# Substitutions in a nanobody against a bacterial toxin

The target was a bacterial toxin: MKEIELTPKAEEDLEAIWDYSFRQFGVVQADAYIGRIAAVFDVLAMHDIGTHRAELGEDICSLPVEQHMIYFVSSHSVVTIIRILSQSQDTARHEPWI

The starting nanobody, numbered sequentially along its chain, was: EVQLLESGGGLVQPGGSLRLSCAASGFNGGVPFESWVRQAPGKGPEWVSGIRNFTHNTYYADSVKGRFTISRDNSKNTLYLQMNSLRAEDTAVYYCARFAFPFRGRPKFYRGQGTLVTVSS

This is the structural model for those sequences.
């Protein structure tokens, strides 16, 4: 089982997602949504899944979760979460730079 | 070992003030979603306030806005809740809580053992 590592930018993304969810739906829904995203990190730690995104960079992969997209790089021992963006932002062509 | 330890509770008259502290230890990095939750006798838990590490934004339940202030001291890894203008309905056990995304390991919810606040005339 791989370890999960978040870039600082991915951590910022999680806080922004929580903040938006809190303002729209309140704390119960915001906490639940963050929990569902975190559960997908466990799946990524256990399974080699996701879609290659060569247009974003070599070795970059993505996986949808709810209304967001997780962008990551997977090695033998670690999954590095690069960004977590809304699926509408995915079409805006974001660079996954740390 | 992750530990959260609340302190600062006690008996206070209506209109009084208390400052709660939550000392954290054993956390191995990550971005904590820190909050205060309270539970009055015979009731379910109620979220009171939260703070975010990157933005430093603070959040409050409507029932405490303007009376309570959440803050952190990063050098001491300690979360605070300043409670002013206390009312009888604020009587509860107060818990600090952390939903942490560690750099290594699994995201996890942590809660301390709580500190009792009693507001009584």
């Amino acid at each position: 089982m791989k370890e999960i590592e978040l870039t600082p930018k991915a951590e910022e993304d999680l806080e922004a997602i929580w903040d938006y969810s809190f303002r729209q739906f309140g704390v119960v829904q915001a906490d639940a949504y963050i929990g569902r995203i975190a559960a997908v990190f466990d799946v990524l730690a256990m399974h080699d899944i996701g879609t290659h995104r060569a247009e974003l960079g070599e070795d970059i992969c993505s996986l949808p979760v709810e209304q967001h997209m997780i962008y990551f790089v997977s090695s033998h021992s670690v999954v590095t979460i690069i960004r977590i963006l809304s699926q509408s932002q995915d079409t805006a062509r974001h660079e996954p730079w740390i | 070992e992750v530990q959260l330890l609340e302190s600062g509770g006690g008996l206070v008259q209506p209109g009084g003030s208390l400052r709660l502290s939550c000392a954290a230890s054993g956390f191995n990095g990550g971005v904590p979603f820190e909050s205060w939750v309270r539970q009055a006798p015979g009731k379910g838990p109620e979220w009171v306030s939260g703070i975010r590490n990157f933005t430093h934004n603070t959040y409050y339940a409507d029932s405490v806005k303007g009376r309570f202030t959440i803050s952190r001291d990063n050098s001491k890894n300690t979360l605070y809740l300043q409670m002013n203008s206390l009312r009888a309905e604020d009587t509860a056990v107060y818990y600090c809580a952390r939903f942490a995304f560690p750099f290594r390991g699994r995201p996890k919810f942590y809660r301390g053992q709580g500190t009792l606040v009693t507001v009584s005339s």

All structures and effects described here were computed by a structure prediction model, not measured, and may not reflect real binding.

1. Introduced into the binder, F103D+G105S gave a lower predicted affinity than the starting design, which served as the reference. Both substitutions made CDR3 more polar, but neither nanobody could be placed reliably on the toxin, so no contacts explained the result.

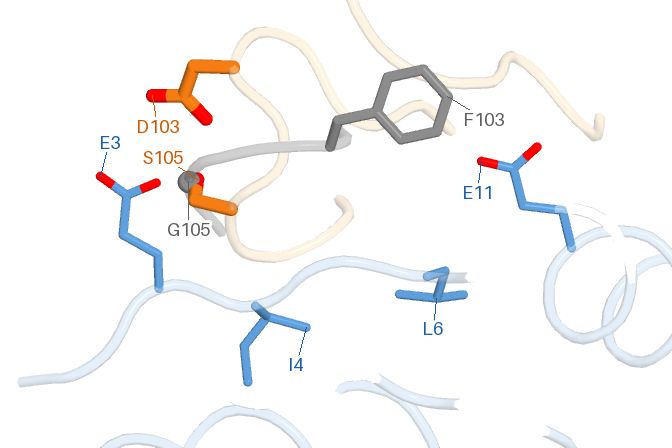
F103D+G105S, with old side chains in gray, new ones in orange, and toxin E3, I4, L6 and E11 in blue. Throughout, dashed lines are the polar contacts of just the one model drawn; the text goes by what most predictions agree on, which may be fewer bonds.

2. The candidate carrying V31I+F33L+R106Q was predicted to underperform the reference. It reshaped two hydrophobic side chains in CDR1 and removed a positive charge from CDR3. Its position on the toxin also remained uncertain, leaving the cause open.

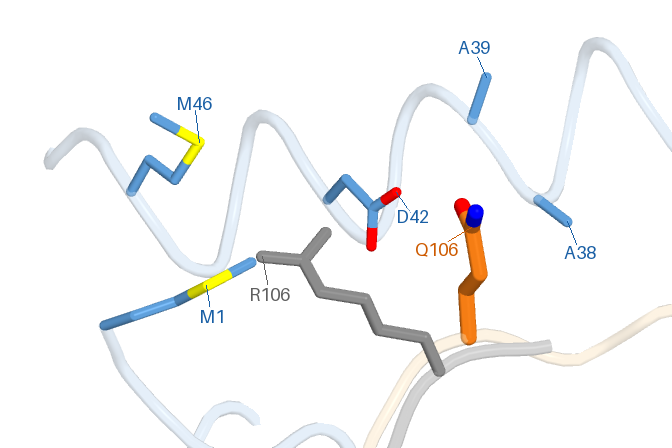
R106Q, with toxin M1, A38, A39, D42 and M46.

3. Relative to the reference, R52Q+G105N strengthened the predicted association. A defined binding mode emerged, in which Q52 of CDR2 lay against toxin E15 and hydrogen-bonded to its backbone. Binder N105 made no persistent contact, which pointed to the neutral glutamine amide as the likelier contributor, though neither substitution was tested alone. Both were carried forward.

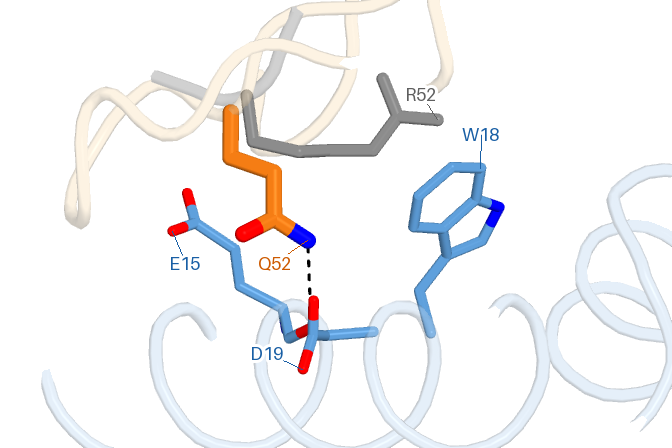
R52Q, with toxin E15, W18 and D19.

4. The prediction for G30S+F33M+R104G was a gain in binding. In CDR1, G30 had offered toxin E11 only a backbone hydrogen bond, whereas S30 both bonded to it and rested against it. Binder M33 kept toxin W18 but gave up the phenylalanine's contacts with L14, E15 and I34. In CDR3, the unengaged R104 became a glycine whose backbone bonded to toxin E3, and binder F101 reached toxin I4. Glycine may have let the loop settle against that strand, but the contributions were not separable. This candidate became the reference.

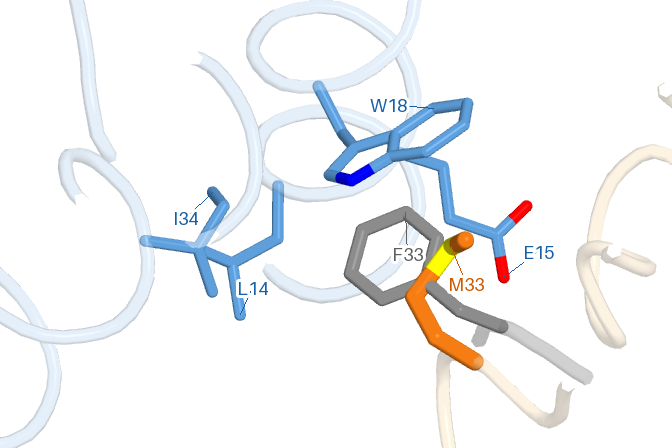
F33M, with toxin L14, E15, W18 and I34.

5. With P32L+N53H introduced, the modelled affinity fell. Binder L32 pressed against toxin L14 and E15, which the proline had only grazed, and H53 in CDR2 preserved the backbone bond to E15. Meanwhile binder P107 gained toxin A38 and binder F101 lost toxin I4, so the fuller CDR1 packing may have come at the expense of the CDR3 fit.

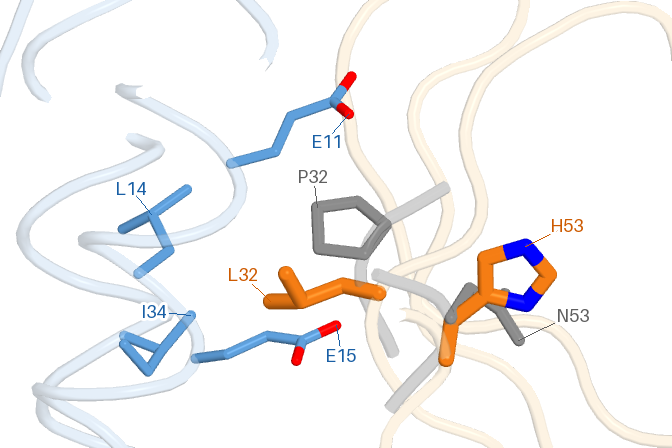
P32L+N53H, with toxin E11, L14, E15 and I34.

6. Once in the binder, N53H+F103Y+R106E compromised the predicted affinity. Binder H53 and Y103 retained the contacts with toxin E15 and E3, respectively. Binder R106, however, had touched toxin M1 and formed a salt bridge with D42, and the glutamate held neither. Repulsion from that aspartate was a plausible cause, although N53H had also featured in the previous loss.

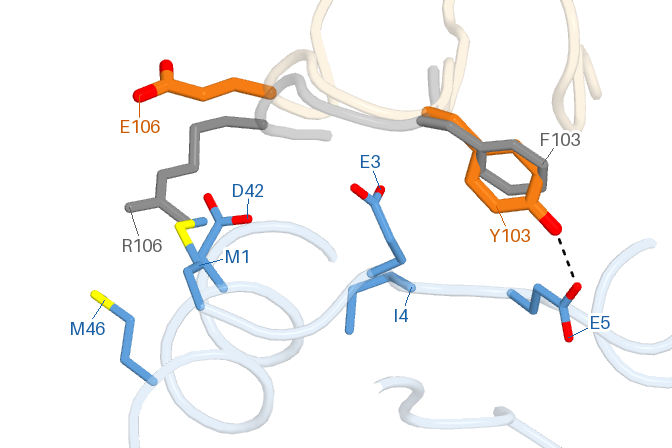
F103Y+R106E, with toxin M1, E3, I4, E5, D42 and M46.

7. The candidate bearing Q52S+T55S+G104V was predicted to fall far short of the reference. Binder Q52 and T55 had both hydrogen-bonded to toxin E15, and the binder's G104 backbone to toxin E3; now no reliable complex emerged. Serine may have been too short at position 52, or valine too restrictive for the CDR3 backbone.

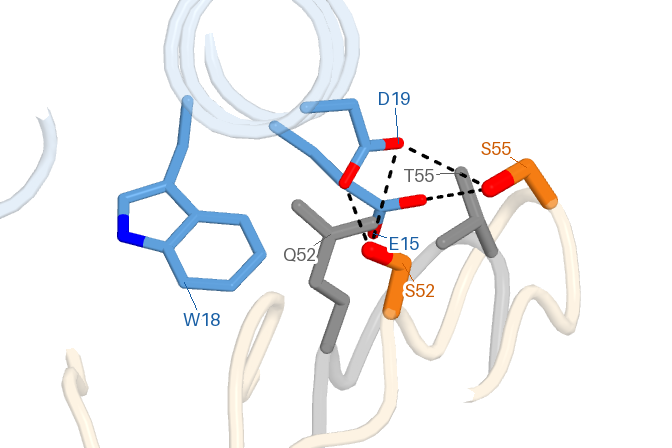
Q52S+T55S, with toxin E15, W18 and D19.

8. Compared with the reference, Q52S+N53G greatly weakened the modelled association. Both original CDR2 residues had bonded to toxin E15, and the binding mode again became undefined. The recurrence of Q52S suggested that glutamine's reach mattered, though a glycine next door could also have loosened the loop.

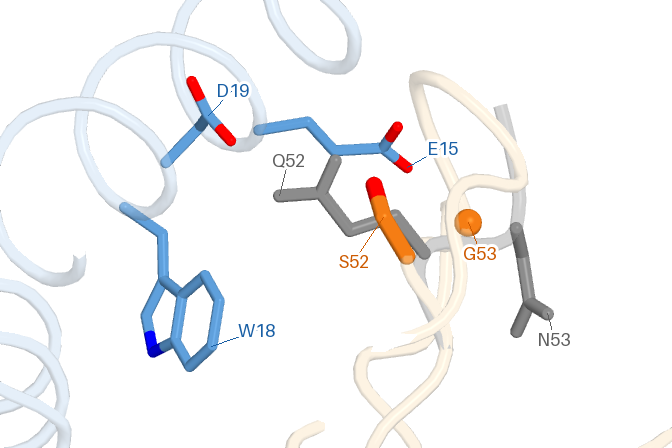
Q52S+N53G laid onto the reference pose, with toxin E15, W18 and D19.

9. For F103Y+R106K, the prediction was essentially no change in binding. Binder Y103 only brushed toxin E3, I4 and E5, where phenylalanine had rested on E3. Binder K106 stayed against toxin D42 without the salt bridge or the M1 contact, and binder M33 picked up toxin I34. The salt bridge thus seemed dispensable with the positive charge retained, unless the other changes compensated. The reference was kept.

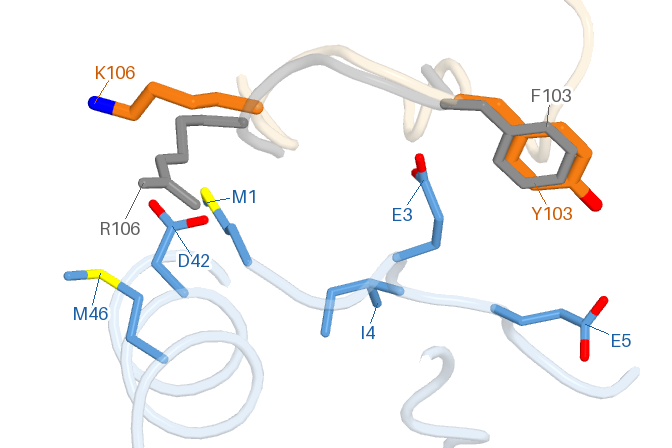
F103Y+R106K, with toxin M1, E3, I4, E5, D42 and M46.

10. With N53Y+F54R in place, the expected affinity fell sharply. Binder N53 and F54 had both made backbone bonds to toxin E15, with the phenyl ring lying on toxin P8 and E12. The nanobody now adopted a different pose in which neither new residue engaged the target. Offering an arginine to this acidic helix produced no lasting charge pair.

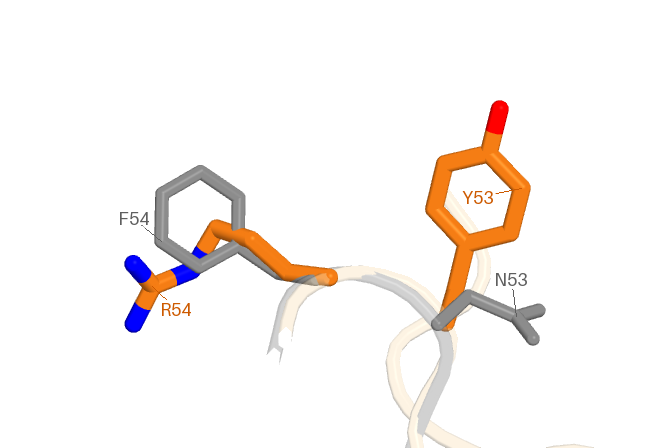
N53Y+F54R, with the reference binder laid onto the new pose and no toxin residue near enough to draw.

11. Introduced together, N53H+F99I gave a much poorer predicted affinity. Binder H53 still bonded to toxin E15, but I99 in CDR3 lost the phenylalanine's hold on toxin I34 and A38. Binder F54, F101 and F109 also lost toxin P8, I4 and D31, respectively, although binder P107 gained A38. Since the other N53H candidates had suffered less, the shorter, branched isoleucine probably contributed by leaving this hydrophobic patch unfilled.

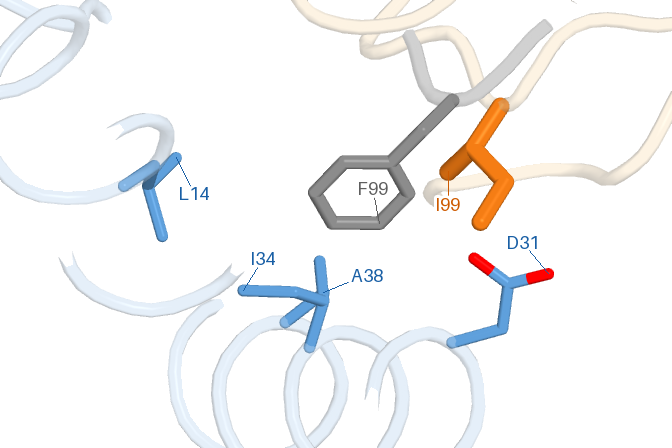
F99I, with toxin L14, D31, I34 and A38.

12. The binder carrying Y59E+R106E was computed to underperform the reference by a wide margin. Y59 in CDR2 had lain against toxin W18 and F22 while hydrogen-bonding to D19, and binder R106 had paired with toxin D42. No dependable placement remained, plausibly because aromatic packing was removed and each new glutamate would have faced an aspartate.

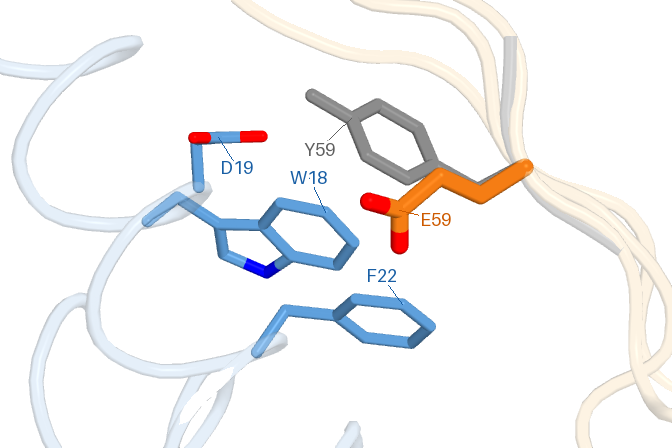
Y59E laid onto the reference pose, with toxin W18, D19 and F22.

13. Relative to the reference, Y59L+R106K severely weakened the predicted association. Again the complex was poorly defined, this time with no added negative charge. Because R106K had been tolerated in candidate 9, suspicion fell on the leucine, which offered neither a ring for toxin W18 and F22 nor a hydroxyl for D19.

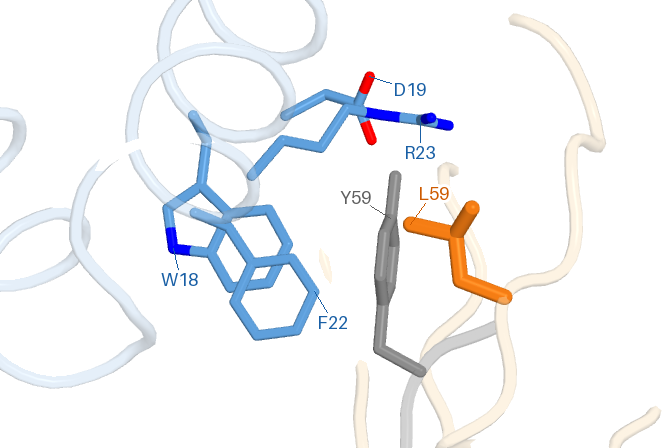
Y59L, with toxin W18, D19, F22 and R23.

14. The computed result for N28V+F103D was a large loss of binding. Binder position 28 made no steady contact before or after, and D103 only skimmed toxin E3, on which the phenylalanine had rested. Binder M33 and P107 even gained toxin I34 and A38, respectively. Repulsion from E3 may have contributed, but the contacts did not explain so large a drop.

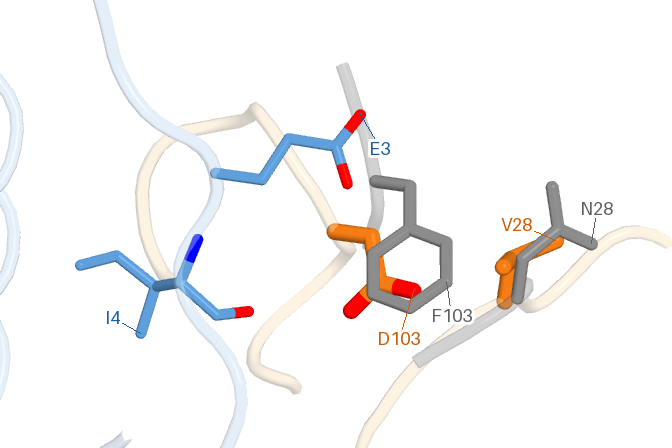
N28V+F103D, with toxin E3 and I4.

15. With T55S+H56Q introduced, the predicted affinity rose. S55 in CDR2 kept both the backbone and side-chain hydrogen bonds to toxin E15 while shedding the threonine's packing there. Binder position 56 stayed unengaged, and binder F54 lost toxin P8, so the contacts offered no clear reason for the gain. This candidate became the reference.

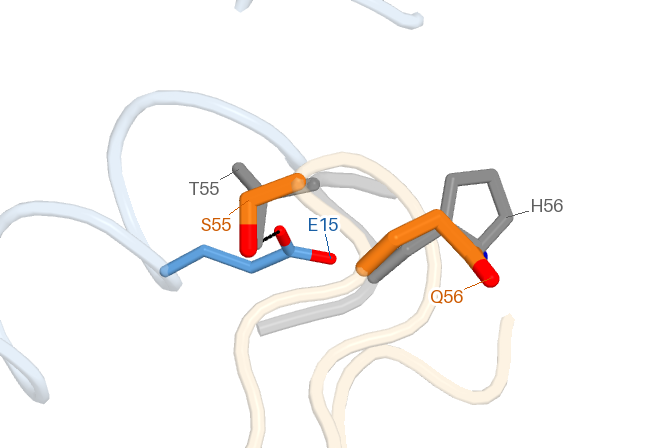
T55S+H56Q, with toxin E15.

16. Placed in the binder, F54L+F99Y+F109V gave a reduced modelled affinity. Binder L54 spread from toxin E12 onto E11 and E15, and binder Y99 retained toxin I34 and A38. In CDR3, however, V109 lost the phenylalanine's contact with toxin D31, and P107 came away from toxin D42. Those losses may have outweighed the broader CDR2 packing.

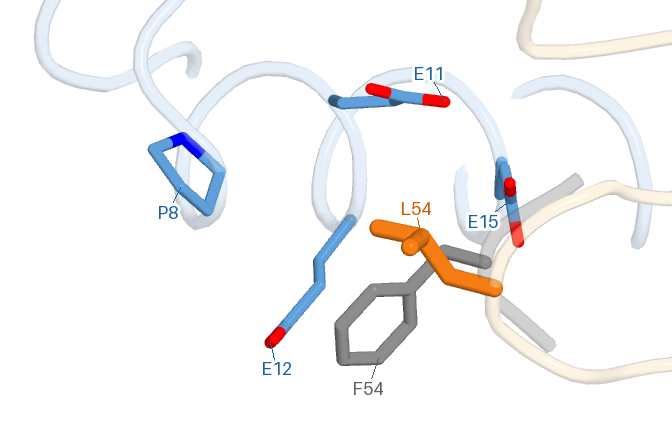
F54L, with toxin P8, E11, E12 and E15.

17. The candidate with P32L+F54Y+F109E was expected to bind less well than the reference. Binder L32 again filled in against toxin L14 and E15, and binder Y54 added a hydrogen bond to toxin E12. But binder E109 lost the ring's contact with toxin D31, perhaps through charge repulsion. Binder G104 also lost its bond to toxin E3, and binder P107 traded toxin D42 for A38. New contacts elsewhere apparently could not offset a disturbed CDR3.

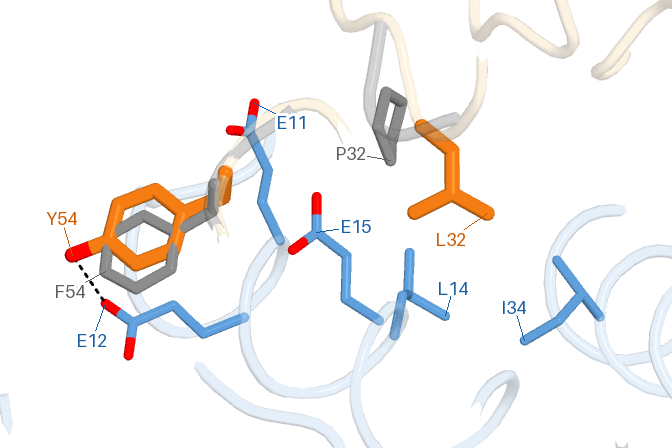
P32L+F54Y, with toxin E11, E12, L14, E15 and I34.

18. Against the reference, Y59D+P107R greatly weakened the predicted association. Binder Y59 had engaged toxin W18, D19 and F22, and binder P107 had rested on toxin D42; the candidate had no well-defined placement. This matched the other replacements of the tyrosine, though losing proline's rigidity could also have unsettled CDR3.

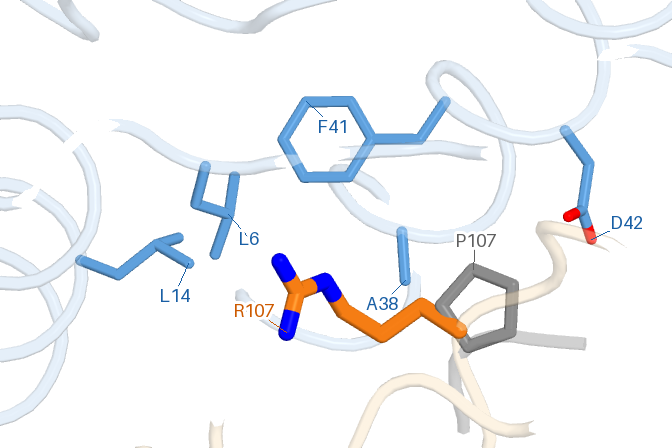
P107R laid onto the reference pose, with toxin L6, L14, A38, F41 and D42.

The best design overall was candidate 15, which carried G30S+F33M+R52Q+T55S+H56Q+R104G+G105N. It was predicted to bind far better than the start, with moderate confidence in the modelled interface.

Its sequence was: EVQLLESGGGLVQPGGSLRLSCAASGFNGSVPMESWVRQAPGKGPEWVSGIQNFSQNTYYADSVKGRFTISRDNSKNTLYLQMNSLRAEDTAVYYCARFAFPFGNRPKFYRGQGTLVTVSS

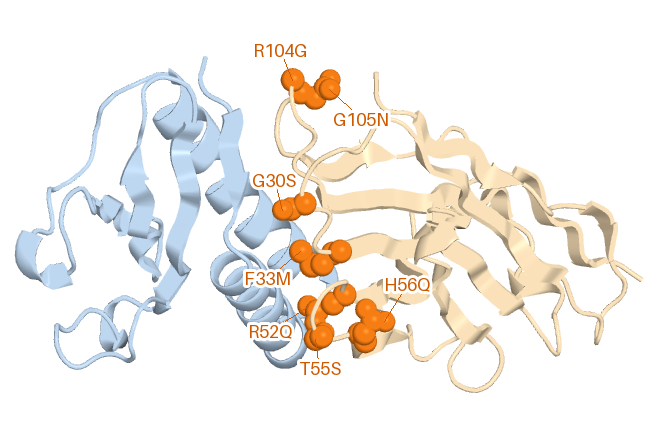
The whole final complex, with the toxin in pale blue, the binder in pale orange, and side chains that differ from the start as orange spheres.

The predictions favored a binder that met the toxin's acidic helix with neutral hydrogen-bonding groups. Binder Q52, the backbone of positions 53 to 55 and a small hydroxyl side chain at 55 converged on toxin E15, while binder S30 engaged toxin E11 and binder F54 covered toxin E12.

They also favored aromatic side chains on the hydrophobic patches. The best-supported cases were binder Y59 against toxin W18 and F22, with its bond to D19, and a ring at binder position 99 against toxin I34 and A38. Binder F101 covered toxin I4, L6, L14 and F41, and framework W47 met toxin F22 and V27, though neither was varied. Binder M33 on toxin W18, binder F109 on toxin D31, a glycine at 104 beside toxin E3 and a positive residue at 106 near toxin D42 completed the preferred surface.

The predictions argued against acidic side chains at binder positions 59, 103, 106 and 109, each of which faced a toxin carboxylate, and against shortening Q52, replacing N53 or removing the rings at 59, 99 and 109. Because substitutions always came in groups, these preferences remained inferences. Extra contacts at binder positions 32 or 54 brought no predicted benefit when CDR3 lost some of its own.